# Minibinder mutations against the C2 domain of synaptotagmin-15B

An arginine sits in a loop of the human synaptotagmin-15B C2 domain, beside a second arginine and close to the edge of a β-sheet. This surface is the site for a 63-residue minibinder. All structures and binding effects here are predictions from computer models, not measurements.

Target sequence: CLGRLWFSVEYEQEAERLLVGLIKAQHLQAPSETCSPLVKLYLLPDERRFLQSKTKRKTSNPQFDEHFIFQVSSKTITQRVLKFSVYHVDRQRKHQLLGQVLFPLKNETLVGDCRRVI

Starting binder: ELRFELPGGILIIERAVDDDAPDDPFYRFTFDADDPPIRIILKIYLDKNGNIEDWQEQIQPLN

Modelled complex:
Amino acid sequence: CLGRLWFSVEYEQEAERLLVGLIKAQHLQAPSETCSPLVKLYLLPDERRFLQSKTKRKTSNPQFDEHFIFQVSSKTITQRVLKFSVYHVDRQRKHQLLGQVLFPLKNETLVGDCRRVI
Amino acid sequence: ELRFELPGGILIIERAVDDDAPDDPFYRFTFDADDPPIRIILKIYLDKNGNIEDWQEQIQPLN
């Protein structure tokens, strides 16, 4: 367990939009002295297209407050899994994976804030 | 590529590709609004015929 990620998920059925709020993370641990995290969001099974947060410099407790919108058909949403991939950006601007959170969309009513252990 | 100074903000339109998917280009529309100070990003993916096949949107605070 490397840390905690706070996010929100809501599905707008009429618009067929998945709204994801990336709120903050806490207690992230990078392999180096400082942590400069960013988060990539994927909507599986699509492993190629993603949205990326800003990089928060030199903090293990980043506050993101970013919102992301995915177009997802109401017919297929229960087959999708929201993946948060949390990275540290090193001095060479390379991304080192710190952890991942998988949030299957078939098992939860999507309202309000969520917290998951990375 | 294209920059537009609009009432209320600045719009940039560019064609881009993610490093992880170099064969999957998209158009990125970035609007930096003045009030409230936010950045709105729209990614649009087109099929071979020029029709929109997918899009994603993101909103960031600018401060």

The binder's fifth strand pairs with the target's sheet through backbone hydrogen bonds to His67 and Ile69. In the target's loop, Arg49 forms salt bridges with binder Asp24, Glu53 and Asp54, while Arg48 pairs with binder Asp23. Each candidate is built from the best design so far and compared with it.

## Candidate 1: D54Y

With D54Y, the binder is predicted to bind more weakly than the starting design. Asp54, on the fifth strand, gives up its salt bridge to target Arg49, and the tyrosine rests against target Gln71 instead. Binder Lys43 also loses contact with target Leu51. The ring seems a poor trade for the charge, and the mutation is dropped.

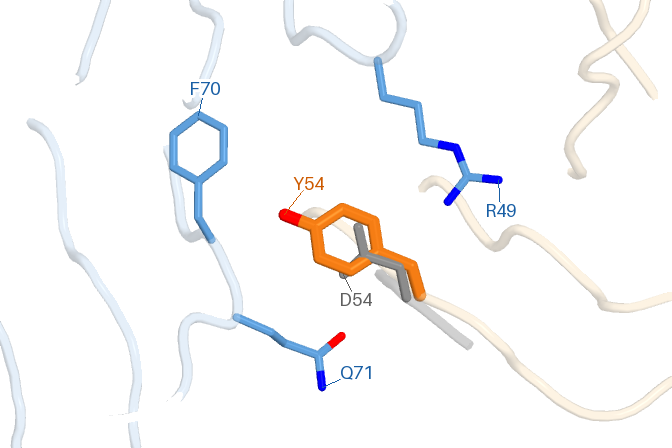
D54Y near target Arg49, Phe70 and Gln71, with the old side chain gray, the new one orange and target residues blue. In every panel, a dashed line is a polar contact in that particular model; the discussion ignores those that don't recur across predictions.

## Candidate 2: E53W

According to the prediction, E53W makes the binder far worse at holding the target. Glu53, on the same strand, also pairs with target Arg49. Tryptophan is bulky and uncharged, and the variant cannot be placed reliably on the target, so either property could be responsible. Glu53 stays.

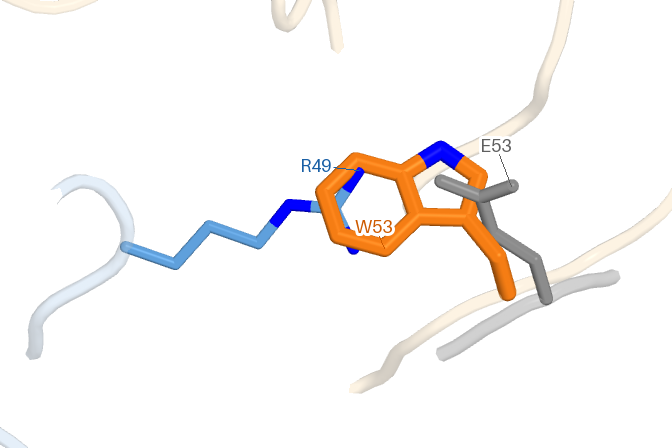
E53W laid onto the earlier design's pose, beside target Arg49.

## Candidate 3: A21P and D54S

Together, A21P and D54S are predicted to destabilize the complex greatly. Loop residue Ala21 only grazes target Arg48, whereas proline lies against target Lys40 and Phe50. Ser54 reduces the salt bridge with Arg49 to a hydrogen bond, and binder Asp23 loses its bridge to Arg48. Weaker charge pairing is a plausible cause, but the mutations' effects cannot be separated. Neither is kept.

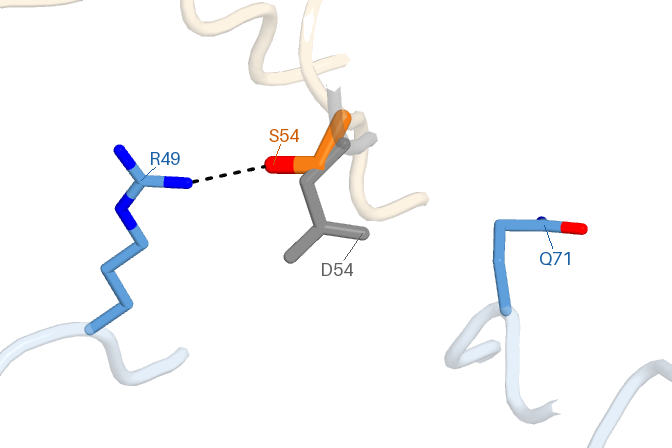
D54S with target Arg49 and Gln71.

## Candidate 4: E57D

Introduce E57D and the computed result is a decline in binding. Both acids make the same backbone hydrogen bond and side-chain contact with target Ile69, so the contacts do not explain it. Aspartate generally suits β-strands less well, which may matter in this pairing strand. Glu57 is retained.

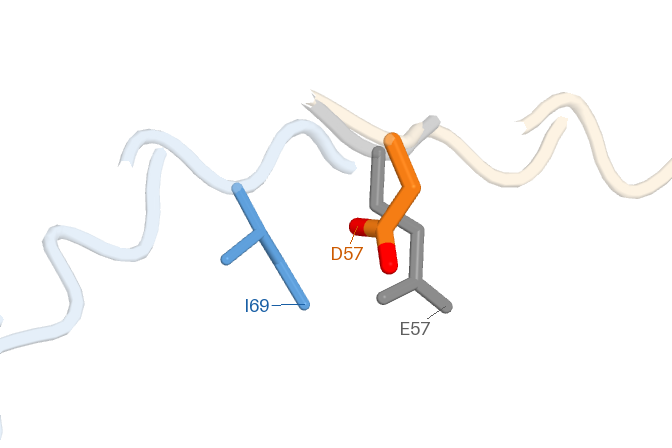
E57D beside target Ile69.

## Candidate 5: Q56D

In this binder, Q56D sharply reduces predicted binding. Gln56 extends from the fifth strand to target Leu51, while the aspartate variant has no dependable modelled position. A short, charged side chain probably fits badly against that hydrophobic surface. The mutation is discarded.

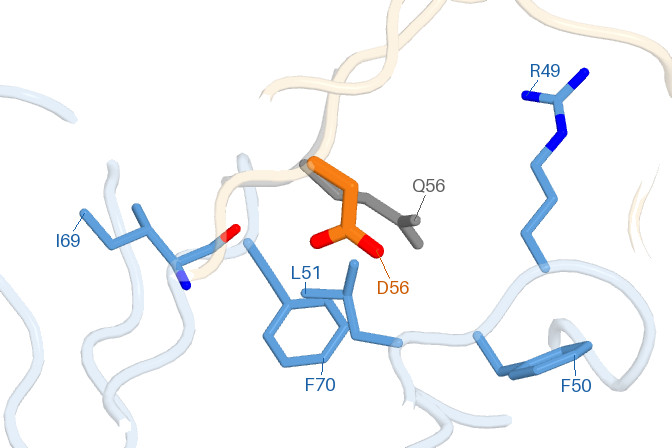
Q56D laid onto the earlier design's pose, near target Arg49, Phe50, Leu51, Ile69 and Phe70.

## Candidate 6: D20E and D24K

For the variant with D20E and D24K, binding is expected to deteriorate severely. Both positions lie in a binder loop, where Asp20 brushes target Lys40, Tyr42 and Phe50, and Asp24 pairs with Arg49. No convincing binding arrangement emerges. The charge reversal is the likelier culprit, although it is not tested alone. Both mutations are set aside.

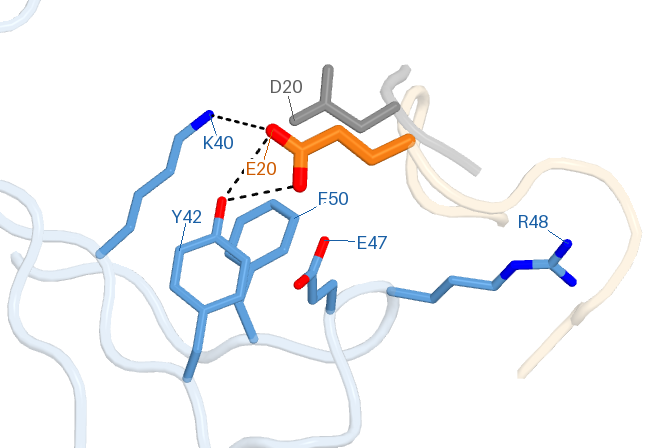
D20E with target Lys40, Tyr42, Glu47, Arg48 and Phe50.

## Candidate 7: D24R

Evaluated alone, D24R gives a binder predicted to bind far more weakly than the best design so far. Again the placement on the target is uncertain. A positive group replaces a partner of target Arg49, suggesting that repulsion takes the place of attraction, as it may with lysine. Asp24 stays.

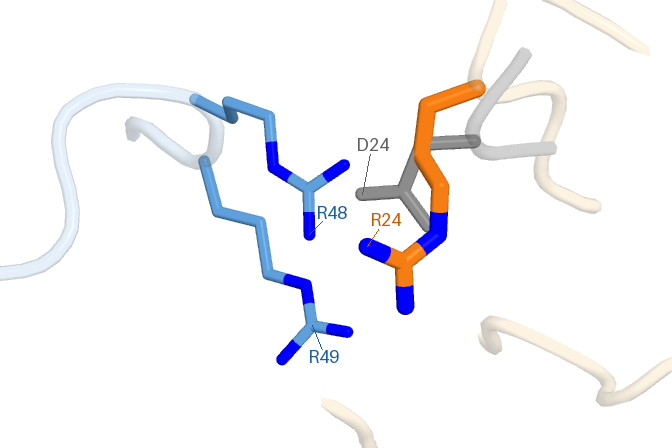
D24R near target Arg48 and Arg49.

## Candidate 8: K48E

The prediction is that K48E makes the binder no better or worse at holding the target. Neither lysine nor glutamate at this binder loop position keeps a steady target contact, which probably explains why this charge reversal is tolerated. The starting design remains in place.

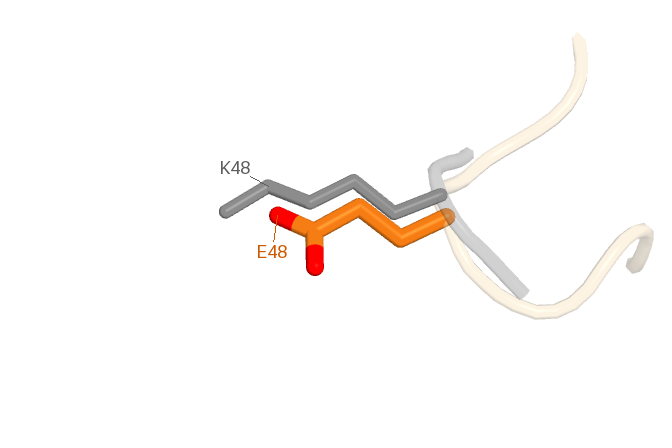
K48E, with no target residue close enough to be drawn.

## Candidate 9: I59Y

The modelled outcome of I59Y is a more stable complex. Like isoleucine, tyrosine at this fifth-strand position makes a backbone hydrogen bond with target His67. The unchanged contacts leave the gain unexplained, though a broad ring may cover the sheet edge better. This becomes the best design so far.

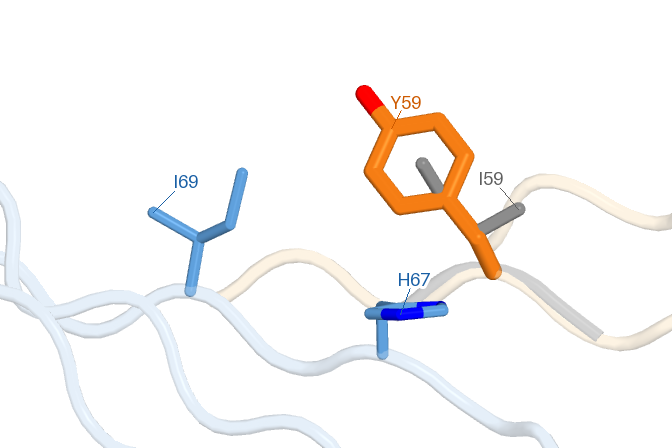
I59Y beside target His67 and Ile69.

## Candidate 10: Q56M and E57M

Introduce Q56M with E57M and predicted binding improves. Where Gln56 meets only Leu51, Met56 reaches target Phe50, Leu51 and Phe70. Met57 keeps the backbone bond to target Ile69 but loses the side-chain contact. Binder Trp55 now lies against target Arg17 and Ile69, while binder Gln58 loses a hydrogen bond to target Glu66.

A flexible, nonpolar side chain plausibly suits the hydrophobic patch facing position 56, but the gain belongs to the pair. Both mutations carry forward.

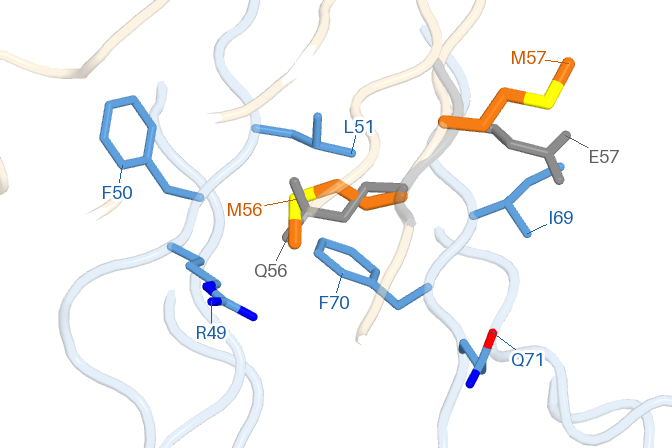
Q56M and E57M with target Arg49, Phe50, Leu51, Ile69, Phe70 and Gln71.

## Candidate 11: Q58A

In this binder, Q58A boosts computed binding. Gln58, midway along the paired segment, touches target Leu51 and Phe68 and hydrogen-bonds to the backbone of Gln52. Alanine keeps only the Phe68 contact. Binder Gln60 takes over the bond to Gln52, and binder Pro61 gains contact with target Glu66. The smaller side chain may let the strand's end settle more snugly. Ala58 joins the best design so far.

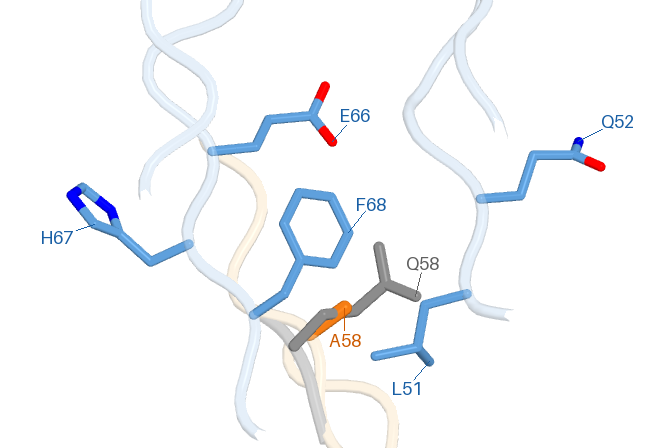
Q58A with target Leu51, Gln52, Glu66, His67 and Phe68.

## Candidate 12: D18Y

For the D18Y variant, predicted binding persists essentially unchanged. Aspartate and tyrosine at this loop position both lie against target Phe50, so an aromatic partner appears to add little here. Asp18 is retained.

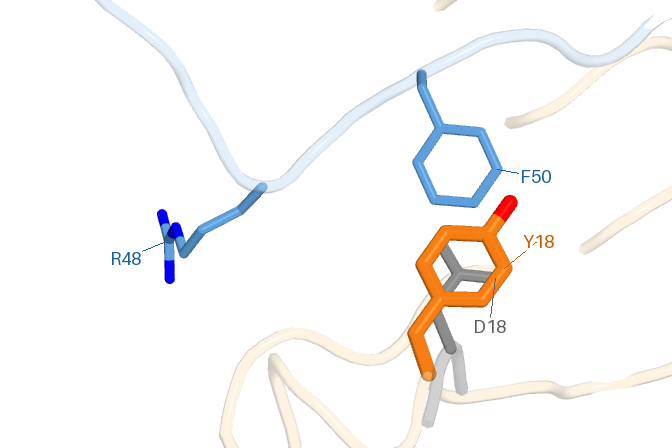
D18Y near target Arg48 and Phe50.

## Candidate 13: A58Y

With A58Y, the binder is expected to bind far more weakly than the best design so far. Tyrosine adds target Leu51 to the existing Phe68 contact, but its neighbours lose their holds: Tyr59 on target Ile69, Gln60 on the Gln52 backbone and Pro61 on Asp65. The ring probably wedges the strand away, consistent with alanine outperforming glutamine. Ala58 stays.

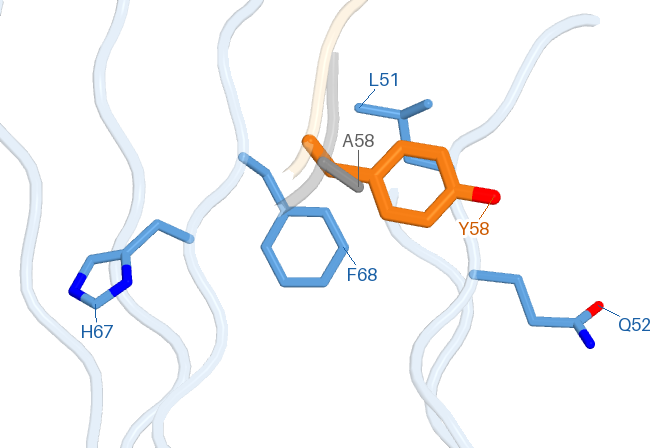
A58Y with target Leu51, Gln52, His67 and Phe68.

## Candidate 14: D54E

According to the prediction, D54E leaves the binder about as good at holding the target. Glutamate preserves the salt bridge to target Arg49, although it also approaches the like-charged target Asp46. Alongside the tyrosine and serine variants, this suggests that negative charge matters more than length here. Asp54 is kept.

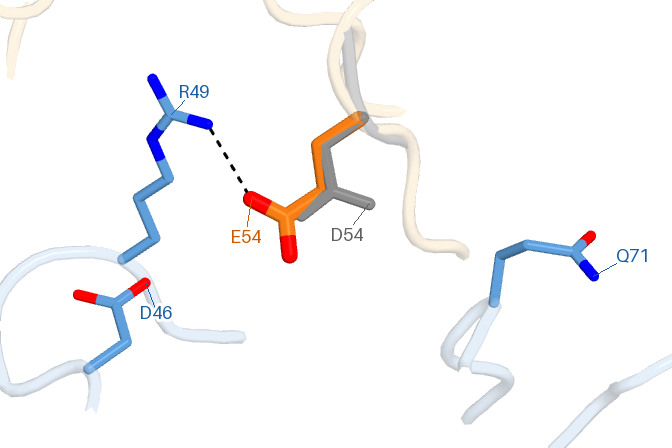
D54E with target Asp46, Arg49 and Gln71.

## Candidate 15: L62F

L62F leaves the modelled complex about as stable as before. This residue sits in the binder's tail, where leucine and phenylalanine both only skim target Lys54. The ring seems to find no extra surface to cover and is not adopted.

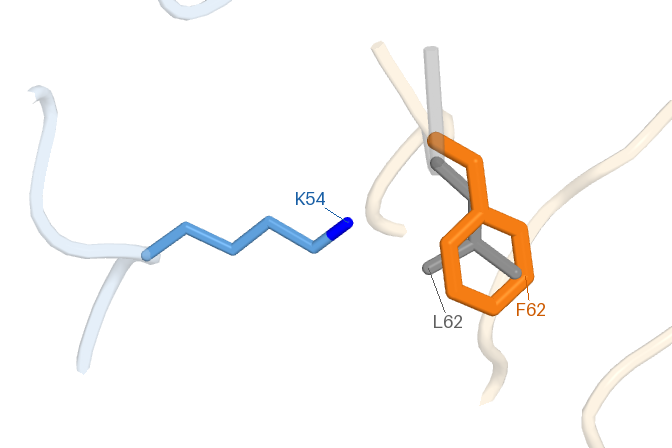
L62F near target Lys54.

## Candidate 16: D24G and M57Y

Introduce D24G with M57Y and a steep decline in binding is predicted. Glycine abandons Asp24's contact with target Arg48 and its salt bridge to Arg49, though binder Asp23 picks up both. Tyr57 keeps the backbone bond to target Ile69, leans against that residue and hydrogen-bonds to target Arg17.

Elsewhere, binder Trp55 loses Ile69, Pro61 loses Glu66, and Asp54 nears target Asp46. Removing Asp24 fits the earlier declines at that position, but the tyrosine may contribute too. Neither mutation is kept.

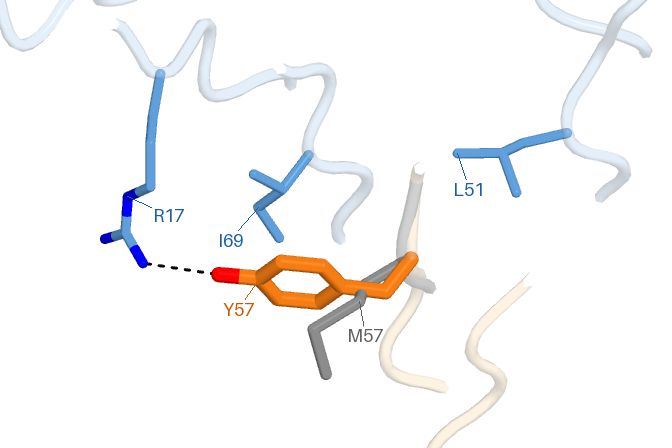
M57Y with target Arg17, Leu51 and Ile69.

## The best design and what the target favors

The best overall is candidate 11, carrying Q56M, E57M, Q58A and I59Y. It is predicted to bind far better than the start, with a confidently modelled interface.

Final binder: ELRFELPGGILIIERAVDDDAPDDPFYRFTFDADDPPIRIILKIYLDKNGNIEDWMMAYQPLN

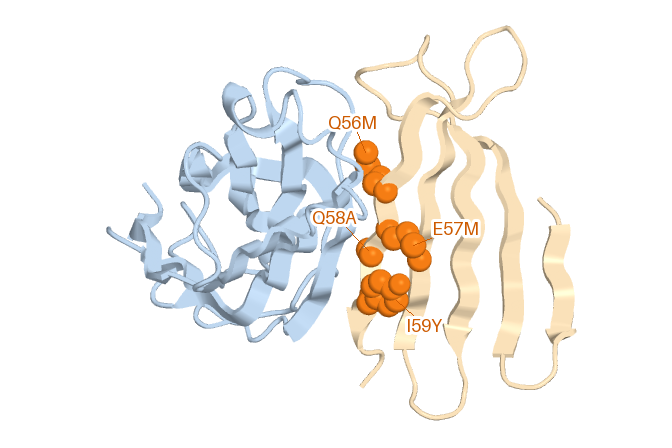
The whole final complex, with the target pale blue, the binder pale orange and side chains that differ from the start as orange spheres.

The predictions favor acidic side chains at binder positions 24, 53 and 54 around target Arg49, with either aspartate or glutamate at 54. They also favor a strand paired with target His67 and Ile69, carrying methionines at 56 and 57 (tested only together), a small residue at 58 against Phe68, and tyrosine at 59. Met56 covers the target's Phe50, Leu51 and Phe70 patch. Binder Trp55, Gln60 and Pro61 add contacts but remain untested.

The models argue against positive charge at 24, bulky neutral replacements at 53 or 54, aspartate at 56 or 57, and a large ring at 58. The substitutions tried at 18, 48 and 62 make little predicted difference.